# Minibinder Mutations Against an HPF/RaiA Family Protein

The target is an HPF/RaiA family ribosome-associated protein from Actinomycetes; the sequence shown may be one domain of it.

Target: MNQPVDADTVRLGGGFSDSDRPLIADTLSQLLSRIATSDRVWELELSVKDRESPGQRVTLEAWVGGKDRLVATSDEQDLRAALNDVGADLLRQFTKARDRRTPKANRRRRDSIRGG

Starting design, an 87-residue minibinder and the first reference: NKLDKKLTKEQLTDLINSAQYDAIEEFAEEGEDLDEVIIVAKSMKNILNNGPPSDIVSVKFLKKGVKKLDPKHQKIALKLIEKILAQ

Predicted structure:
Amino acid sequence: MNQPVDADTVRLGGGFSDSDRPLIADTLSQLLSRIATSDRVWELELSVKDRESPGQRVTLEAWVGGKDRLVATSDEQDLRAALNDVGADLLRQFTKARDRRTPKANRRRRDSIRGG
Amino acid sequence: NKLDKKLTKEQLTDLINSAQYDAIEEFAEEGEDLDEVIIVAKSMKNILNNGPPSDIVSVKFLKKGVKKLDPKHQKIALKLIEKILAQ
């Protein structure tokens, strides 16, 4: 088991620097904590174009084991809002990819012994 | 009463985000449309952004604001508010 993804392990692309780590933690920590329980997420990368300008676009990318790349973008002008936007959108996409837990019965599976 | 508790817009936005994440997982288990949760949560944050200039708001302010949403989205917004109040 690797170190869980957290705000310090998000790769910073264009437009962000390490001085932004507190902002990233404030806005993305709940996403990170929810996907950290999954062995399937390798890497997150966060970038922004035209930061704090009319054409601002935040992009959050995730590389998921056995899957292609998940990409969330947001054009919100407020940077904090854009970060929250991509966090929720990425969770939505990640959760849809895990949609195979339906039917929810026996998701823990007959292949394994479970304790009560 | 938790409805009257005063929060910063930033704090309430954080609670909306947390509720959104919980709702995404709940809606996924129920087989419901996850896109609607995202749309509604964004609308709720817009209510805060378009509200009075004061940084201080309450969950009651948000609850009143969601009355402008169409009925389907209003129902989802009320579910999110219930999750906010449960935190």
């Amino acid at each position: 088991m690797n170190q869980p993804v957290d705000a310090d392990t998000v790769r910073l692309g264009g437009g962000f620097s390490d001085s932004d780590r507190p902002l990233i933690a404030d806005t993305l920590s709940q996403l990170l904590s929810r996907i950290a329980t999954s062995d399937r997420v390798w890497e997150l990368e966060l970038s922004v174009k035209d930061r704090e300008s009319p054409g601002q676009r935040v992009t959050l990318e995730a590389w998921v084991g056995g899957k292609d790349r998940l990409v969330a973008t947001s054009d919100e002008q407020d940077l904090r809002a854009a970060l929250n936007d991509v966090g929720a959108d990425l969770l939505r996409q990640f959760t849809k990819a895990r949609d195979r837990r339906t039917p929810k019965a026996n998701r823990r599976r007959r292949d394994s012994i479970r304790g009560g | 009463n938790k409805l009257d508790k005063k929060l910063t817009k930033e704090q309430l936005t954080d609670l909306i985000n947390s509720a959104q994440y919980d709702a995404i997982e709940e809606f996924a288990e129920e087989g419901e449309d996850l896109d609607e949760v995202i749309i509604v949560a964004k609308s709720m944050k817009n209510i805060l952004n378009n509200g009075p200039p004061s940084d201080i708001v309450s969950v009651k302010f948000l609850k009143k604001g969601v009355k402008k949403l169409d009925p389907k989205h209003q129902k989802i917004a009320l579910k999110l508010i219930e999750k906010i109040l449960a935190q």

All structures here are computed, and each change in binding is a model's judgement of a predicted interface, not a measurement.

## Histidine for Thr13, asparagine for Ser18, valine for Ile24

Problem. Three mutations enter helix 1 of the binder together: histidine in place of Thr13, asparagine in place of Ser18 and valine in place of Ile24. How does the candidate compare with the reference?

Solution. It is a far poorer predicted binder, so the reference stays. In the reference, Ser18 hydrogen-bonds to the target's Gln30, Ile24 packs against the target's Leu91, and Thr13 makes only slight contact with the target's Asn84. With the mutations, the model finds no binding pose it trusts. Valine's smaller side chain may fill less space beside Leu91, but the three changes cannot be separated.

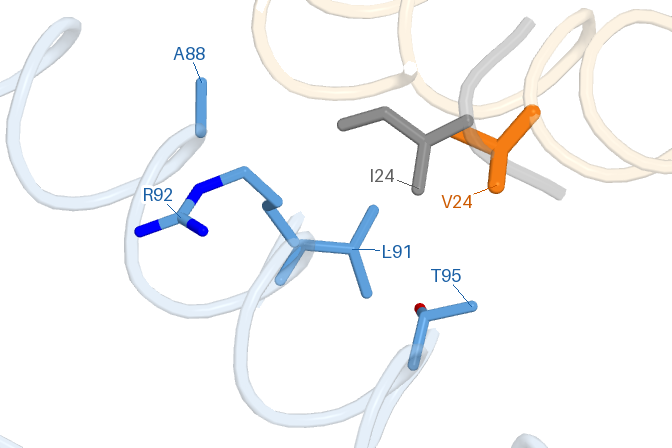
Valine in place of Ile24, laid onto the earlier design's pose, with the old side chain gray, the new one orange and the target's Ala88, Leu91, Arg92 and Thr95 blue. Each close-up shows one of several predicted models, with close polar atoms joined by dashes; some don't hold up in repeat predictions, and the text doesn't count them.

## Leucine for Glu10, alanine for Leu34, isoleucine for Lys42

Problem. Leucine replaces Glu10 in helix 1, while alanine replaces Leu34 and isoleucine replaces Lys42 in helix 2. What happens to predicted binding?

Solution. The candidate is predicted to diminish binding greatly, and the reference is kept. Glu10 had formed a salt bridge, a pairing of opposite charges, with the target's Arg80, though it also sat near the like-charged Asp26. Lys42 had a salt bridge with the target's Asp85, and Leu34 packed on Arg92 and Thr95. No reliable pose remains. Losing two charged side chains probably hurts, though the trial cannot say which mutation matters most.

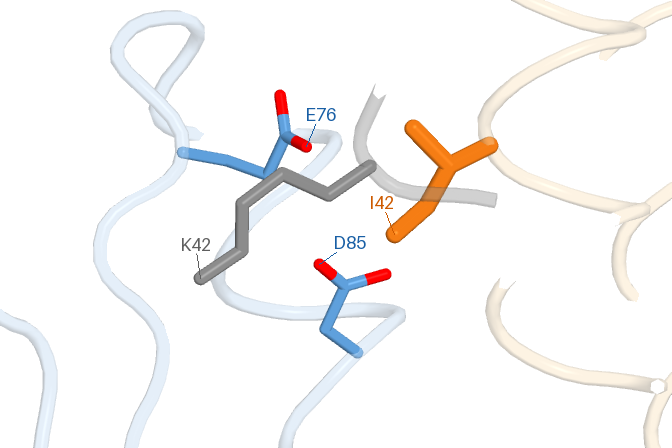
Isoleucine in place of Lys42, with the target's Glu76 and Asp85.

## Lysine for Glu10

Problem. Now lysine alone replaces Glu10 in helix 1, reversing the charge. Does the swap help or hurt?

Solution. Neither: predicted binding is about unchanged, and the reference stays. Glutamate's salt bridge with the target's Arg80 disappears, leaving lysine near that like-charged arginine. Yet glutamate's own like-charge contact, with the target's Asp26, disappears too. The loss and the relief may roughly cancel.

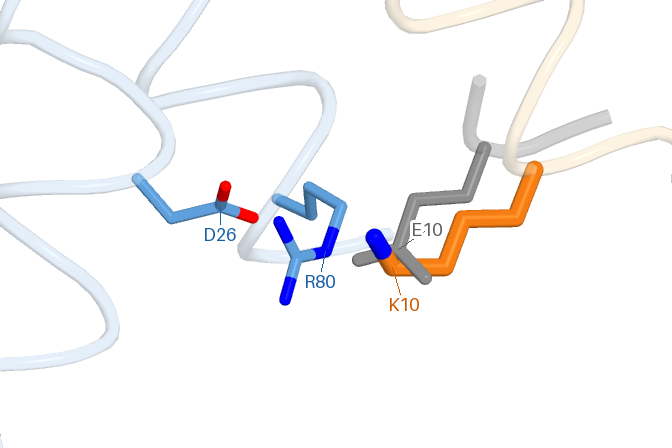
Lysine in place of Glu10, with the target's Asp26 and Arg80.

## Threonine for Lys45

Problem. Threonine replaces Lys45 in helix 2, giving up length and a positive charge. How much does this matter?

Solution. Hardly at all: the candidate is predicted to bind about as well as the reference, which stays. Lys45 only grazes the target's Asn84, and threonine has no lasting target contact. Elsewhere, the side chain of Tyr21 gains a hydrogen bond to the backbone of the target's Ala88, and Lys42 packs on Asp85. Lys45 probably had little contact to lose.

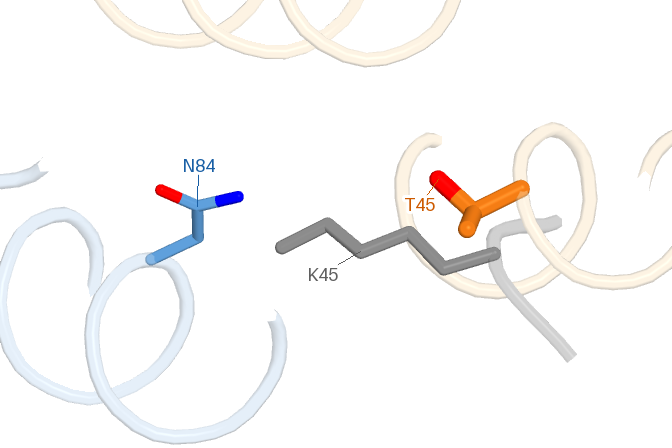
Threonine in place of Lys45, with the target's Asn84.

## Aspartate for Asn17

Problem. Aspartate replaces Asn17 in helix 1. The two side chains are similar in size, but aspartate is negatively charged. Is that difference tolerated?

Solution. The candidate is a poorer predicted binder, and the reference stays. Asn17 both hydrogen-bonds to the target's Asn84 and packs against it; with aspartate, the model cannot place the binder with confidence. Since size barely changes, the added negative charge is the likelier problem.

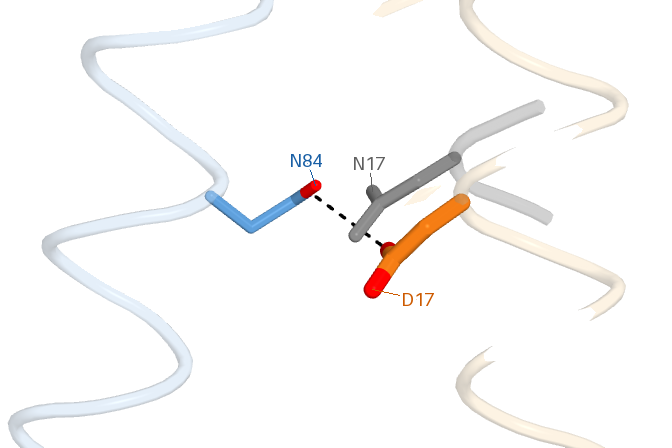
Aspartate in place of Asn17, with the target's Asn84.

## Alanine for Ile24

Problem. Alanine replaces Ile24 in helix 1, trimming a large hydrophobic side chain to a small one. What follows?

Solution. Predicted binding falls sharply, and the reference is retained. Ile24 packs on the target's Leu91, but the alanine candidate has no dependable pose. Alanine is probably too small to replace that hydrophobic contact. Here the mutation stands alone, so the predicted loss belongs to this position.

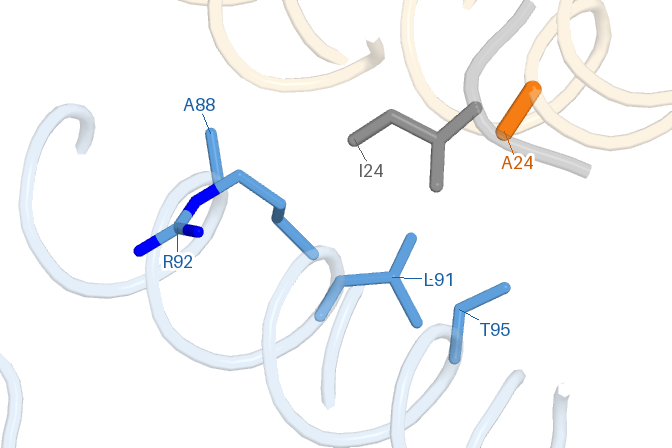
Alanine in place of Ile24, laid onto the earlier design's pose, with the target's Ala88, Leu91, Arg92 and Thr95.

## Glutamine for Asn17

Problem. Glutamine replaces Asn17, keeping the neutral amide but lengthening the side chain. Is the extra length useful?

Solution. This candidate is a better predicted binder and becomes the reference. Glutamine still packs on the target's Asn84, and its side chain now hydrogen-bonds to that residue's backbone. The binder's Glu10 loses its salt bridge with Arg80, yet the overall prediction improves. A longer, uncharged polar side chain seems to suit this spot.

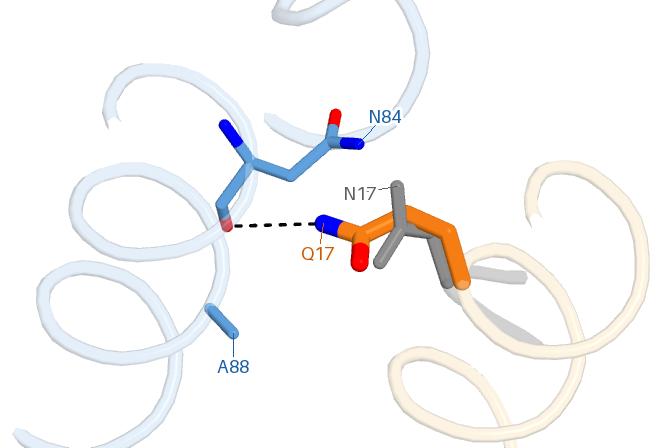
Glutamine in place of Asn17, with the target's Asn84 and Ala88.

## Aspartate for Gln17, Leu34 and Glu82

Problem. Aspartate replaces Gln17 in helix 1, Leu34 in helix 2 and Glu82 in helix 4. Can the reference absorb all three?

Solution. No: the candidate is predicted to bind far more weakly, and the reference stays. Gln17 had its hydrogen bond and packing at the target's Asn84, Leu34 packed on Arg92 and Lys96, and Glu82 had no steady target contact. The new pose is not trustworthy. A negative charge at position 17 is again a plausible cause, but the effect of Asp34 cannot be isolated.

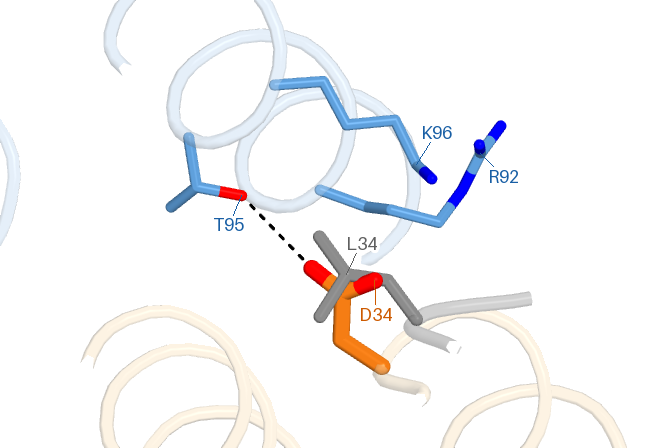
Aspartate in place of Leu34, with the target's Arg92, Thr95 and Lys96.

## Tyrosine for Glu29

Problem. Tyrosine replaces Glu29 near the end of helix 1, exchanging a charge for a bulky aromatic ring. Does the ring find a partner?

Solution. It does not, and the candidate is a poorer predicted binder; the reference stays. Glu29 touches the target's Asp99 and Lys104 only lightly, while tyrosine has no steady target contact. Nearby, the binder's Ala28 gains packing on Thr95. These small shifts do not really explain the loss.

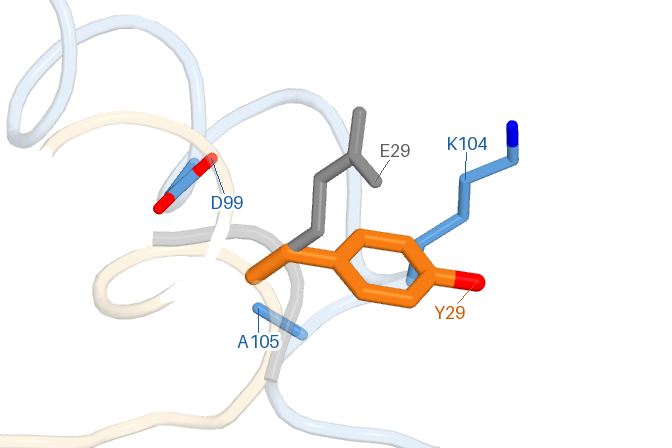
Tyrosine in place of Glu29, with the target's Asp99, Lys104 and Ala105.

## Alanine for Ser18, aspartate for Glu30, arginine for Ile38

Problem. Alanine replaces Ser18 and aspartate replaces Glu30 in helix 1, while arginine replaces Ile38 in helix 2. What is the net effect?

Solution. Binding is predicted to diminish greatly, so the reference holds. Arg38 gains salt bridges with the target's Asp85 and Asp89 and packs on Ala88 and Asp89, but it sits near the like-charged Arg92, on which Ile38 had packed. Ala18 loses serine's hydrogen bond to Gln30, and the binder's Asp35 loses a salt bridge with Lys96. Residue 30 has no steady target contact either way. Repulsion from Arg92 may contribute, though the mutations came as a set.

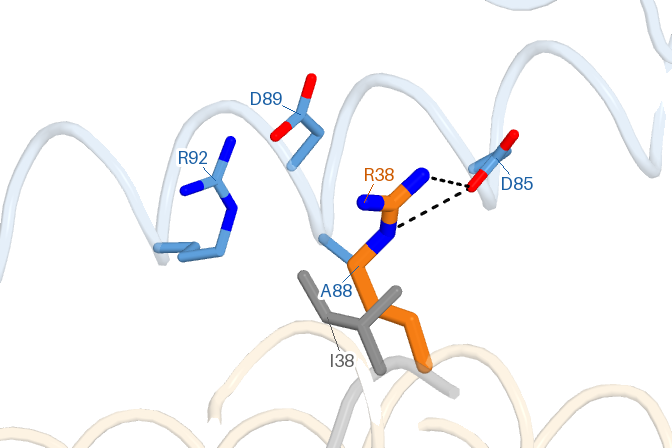
Arginine in place of Ile38, with the target's Asp85, Ala88, Asp89 and Arg92.

## Leucine for Thr13, phenylalanine for Tyr21, tyrosine for Asp22

Problem. Three neighbouring positions in helix 1 change: leucine for Thr13, phenylalanine for Tyr21 and tyrosine for Asp22. How does the candidate fare?

Solution. It is a much poorer predicted binder, and the reference remains. Tyr21 packs across the target's Gln30, Leu31, Arg34, Gly87, Ala88 and Leu91, while Asp22 forms a salt bridge with Arg34. The candidate has no convincing pose. Neutral tyrosine cannot supply aspartate's charge opposite Arg34, a likely but unisolated cause.

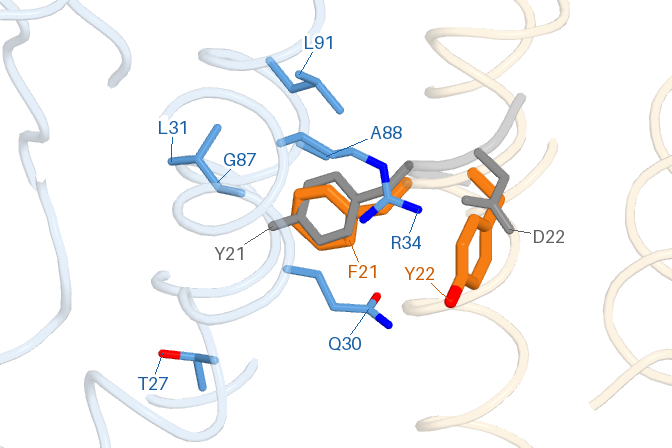
Phenylalanine in place of Tyr21 and tyrosine in place of Asp22, with the target's Thr27, Gln30, Leu31, Arg34, Gly87, Ala88 and Leu91.

## Proline for Glu30, tyrosine for Gly31

Problem. Proline replaces Glu30 at the end of helix 1, and tyrosine replaces Gly31 in the loop that follows. Do changes here affect binding?

Solution. Yes, by a wide margin: the candidate is a far poorer predicted binder, and the reference stays. Neither position has a steady target contact before or after. The binder's Glu25 even gains packing on the target's Leu91. The contacts therefore leave the result unexplained.

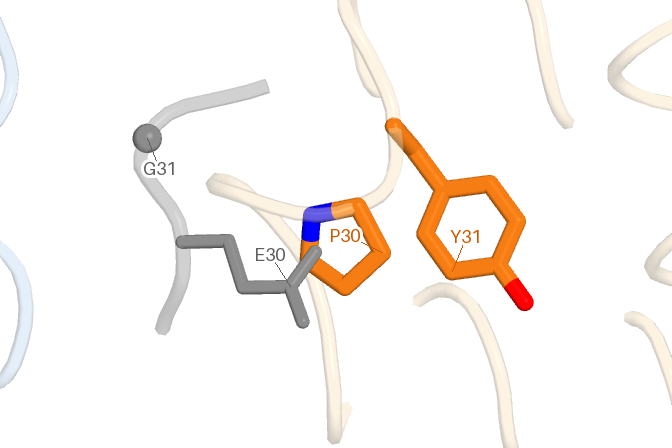
Tyrosine in place of Gly31 and proline in place of Glu30, with the old binder laid onto the new pose and no target residue close enough to be drawn.

## Glutamine for Leu34

Problem. Glutamine replaces Leu34 in helix 2, trading a hydrophobic side chain for a polar, uncharged one. Is the trade worthwhile?

Solution. It is predicted to boost binding, and the candidate becomes the reference. Glutamine keeps leucine's packing on the target's Arg92 and Lys96 and adds a hydrogen bond to Thr95. Elsewhere in the binder, Glu10 regains its salt bridge with Arg80, Glu25 packs on Leu91 and Ala28 packs on Thr95. A polar side chain probably suits these polar neighbours better.

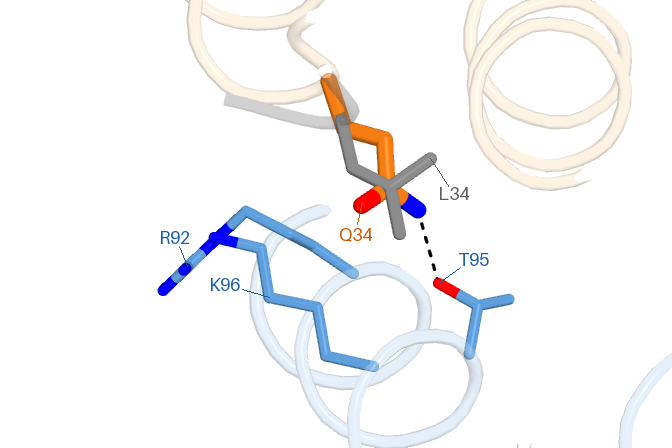
Glutamine in place of Leu34, with the target's Arg92, Thr95 and Lys96.

## Lysine for Glu10, methionine for Leu15

Problem. Lysine returns at position 10, now on the updated reference and alongside methionine in place of Leu15, also in helix 1. Is the result different this time?

Solution. It is: the pair makes a better predicted binder and becomes the reference. Glu10 had a salt bridge with the target's Arg80 and a like charge near Asp26. Lys10 reverses both, pairing with Asp26 and sitting near Arg80. The binder's Asp14 also comes near the like-charged Asp26. Residue 15 has no steady target contact before or after. The new salt bridge may help, but the credit cannot be divided.

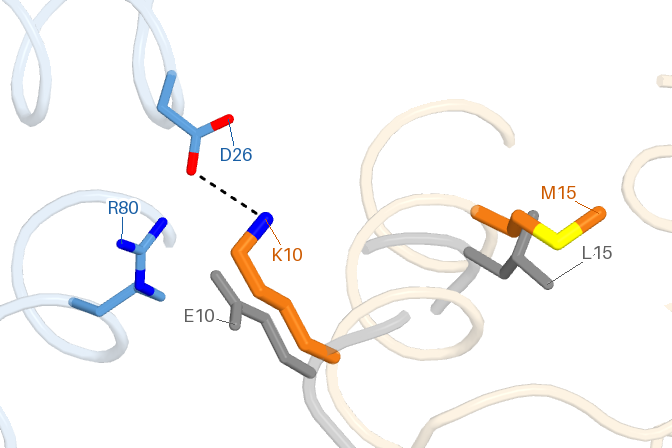
Lysine in place of Glu10 and methionine in place of Leu15, with the target's Asp26 and Arg80.

## Glycine for Ala28, lysine for Glu29, phenylalanine for Leu69

Problem. Glycine replaces Ala28 and lysine replaces Glu29 in helix 1, and phenylalanine replaces Leu69 in a distant loop. Which way does the prediction move?

Solution. Upward: this is a better predicted binder and becomes the reference. Yet Ala28 gives up packing on the target's Thr95, and Gly28 only brushes Asp99. Glu29's light touch on Lys104 gives way to Lys29's light touch on Arg98 and Asp99. Residue 69 has no steady target contact in either version. Lys42 gains packing on Asp85, but the contacts explain little of the improvement.

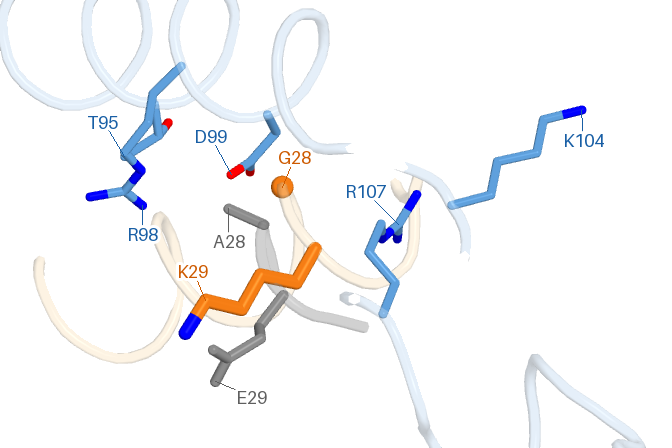
Glycine in place of Ala28 and lysine in place of Glu29, with the target's Thr95, Arg98, Asp99, Lys104 and Arg107.

## Asparagine for Gln17, threonine for Lys29, serine for Asp35

Problem. Asparagine replaces Gln17 and threonine replaces Lys29 in helix 1, while serine replaces Asp35 in helix 2. Does the interface hold?

Solution. Not well: the candidate is a far poorer predicted binder, the pose shifts, and the reference stays. Asn17 only skims the target's Gln30 and Asn84, losing glutamine's hydrogen bond and packing. Ser35 barely meets Arg92, where Asp35 had a salt bridge. Thr29 gains packing on Asp99, and the binder's Glu25 packs on Arg34. Neutral serine cannot replace aspartate's charge, which may matter here, but the mutations are not separable.

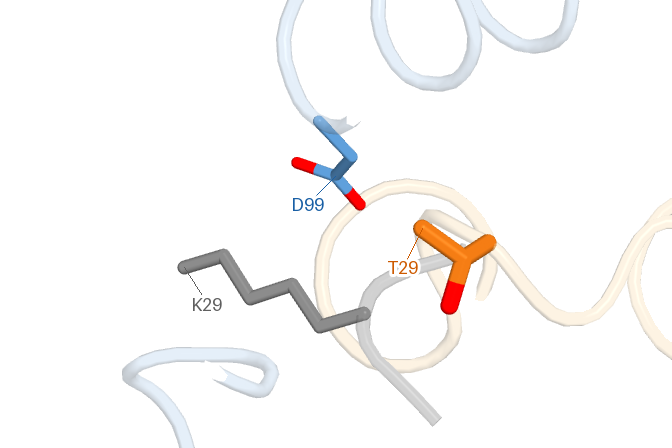
Threonine in place of Lys29, with the old binder laid onto the new pose and the target's Asp99.

## The best design and what this target wants

The best design is the candidate with Gly28, Lys29 and Phe69, which also carries Gln17, Gln34, Lys10 and Met15. It is a far better predicted binder than the starting design, and its modelled interface is confident.

Best design: NKLDKKLTKKQLTDMIQSAQYDAIEEFGKEGEDQDEVIIVAKSMKNILNNGPPSDIVSVKFLKKGVKKFDPKHQKIALKLIEKILAQ

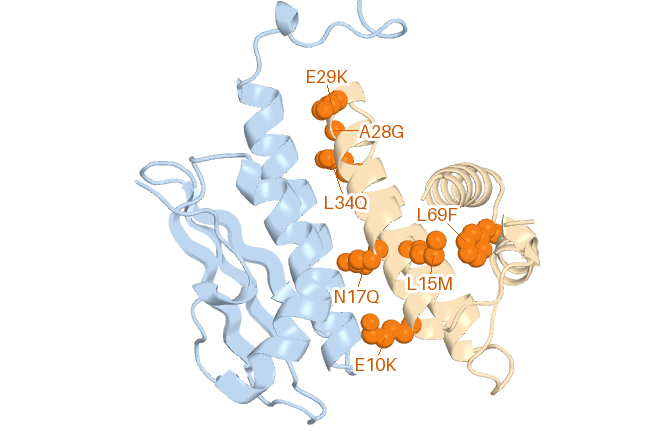
The whole final complex, with the target pale blue, the binder pale orange and the side chains that differ from the start shown as orange spheres.

The predictions favor a binder with a hydrophobic and aromatic center bordered by matched charges. In helix 1, Tyr21 spans the target from Gln30 to Leu91, and Ile24 packs on Ala88, Leu91 and Arg92. Position 24 needs a sizeable hydrophobic side chain: alanine alone is predicted to be very costly, while valine appears only in a losing group. Ile38 in helix 2 packs on Ala88 and Arg92, and arginine there belongs to another losing group.

Position 17, facing Asn84, favors a neutral amide, with glutamine predicted to be better than asparagine; aspartate should be avoided. Position 34, beside Arg92 and Thr95, favors glutamine over leucine, while alanine and aspartate were tried only in losing groups. Ser18 is worth keeping for its hydrogen bond to Gln30, though its replacements were never tested alone.

For charge, the model pairs Asp22 and Glu25 with Arg34, Asp35 with Arg92, and Lys42 with Glu76 and Asp85. Removing the charge at 22, 35 or 42 accompanied large predicted losses, always with other mutations. Lysine at position 10 can pair with Asp26, but was neutral alone in the starting design and improved the prediction only alongside Met15.

Contact alone is not a complete guide. Lys45 could change at little predicted cost, whereas the joint change at positions 30 and 31, which lack steady target contacts, was very costly. At position 29, tyrosine is disfavored, and lysine's benefit remains tied to its companions.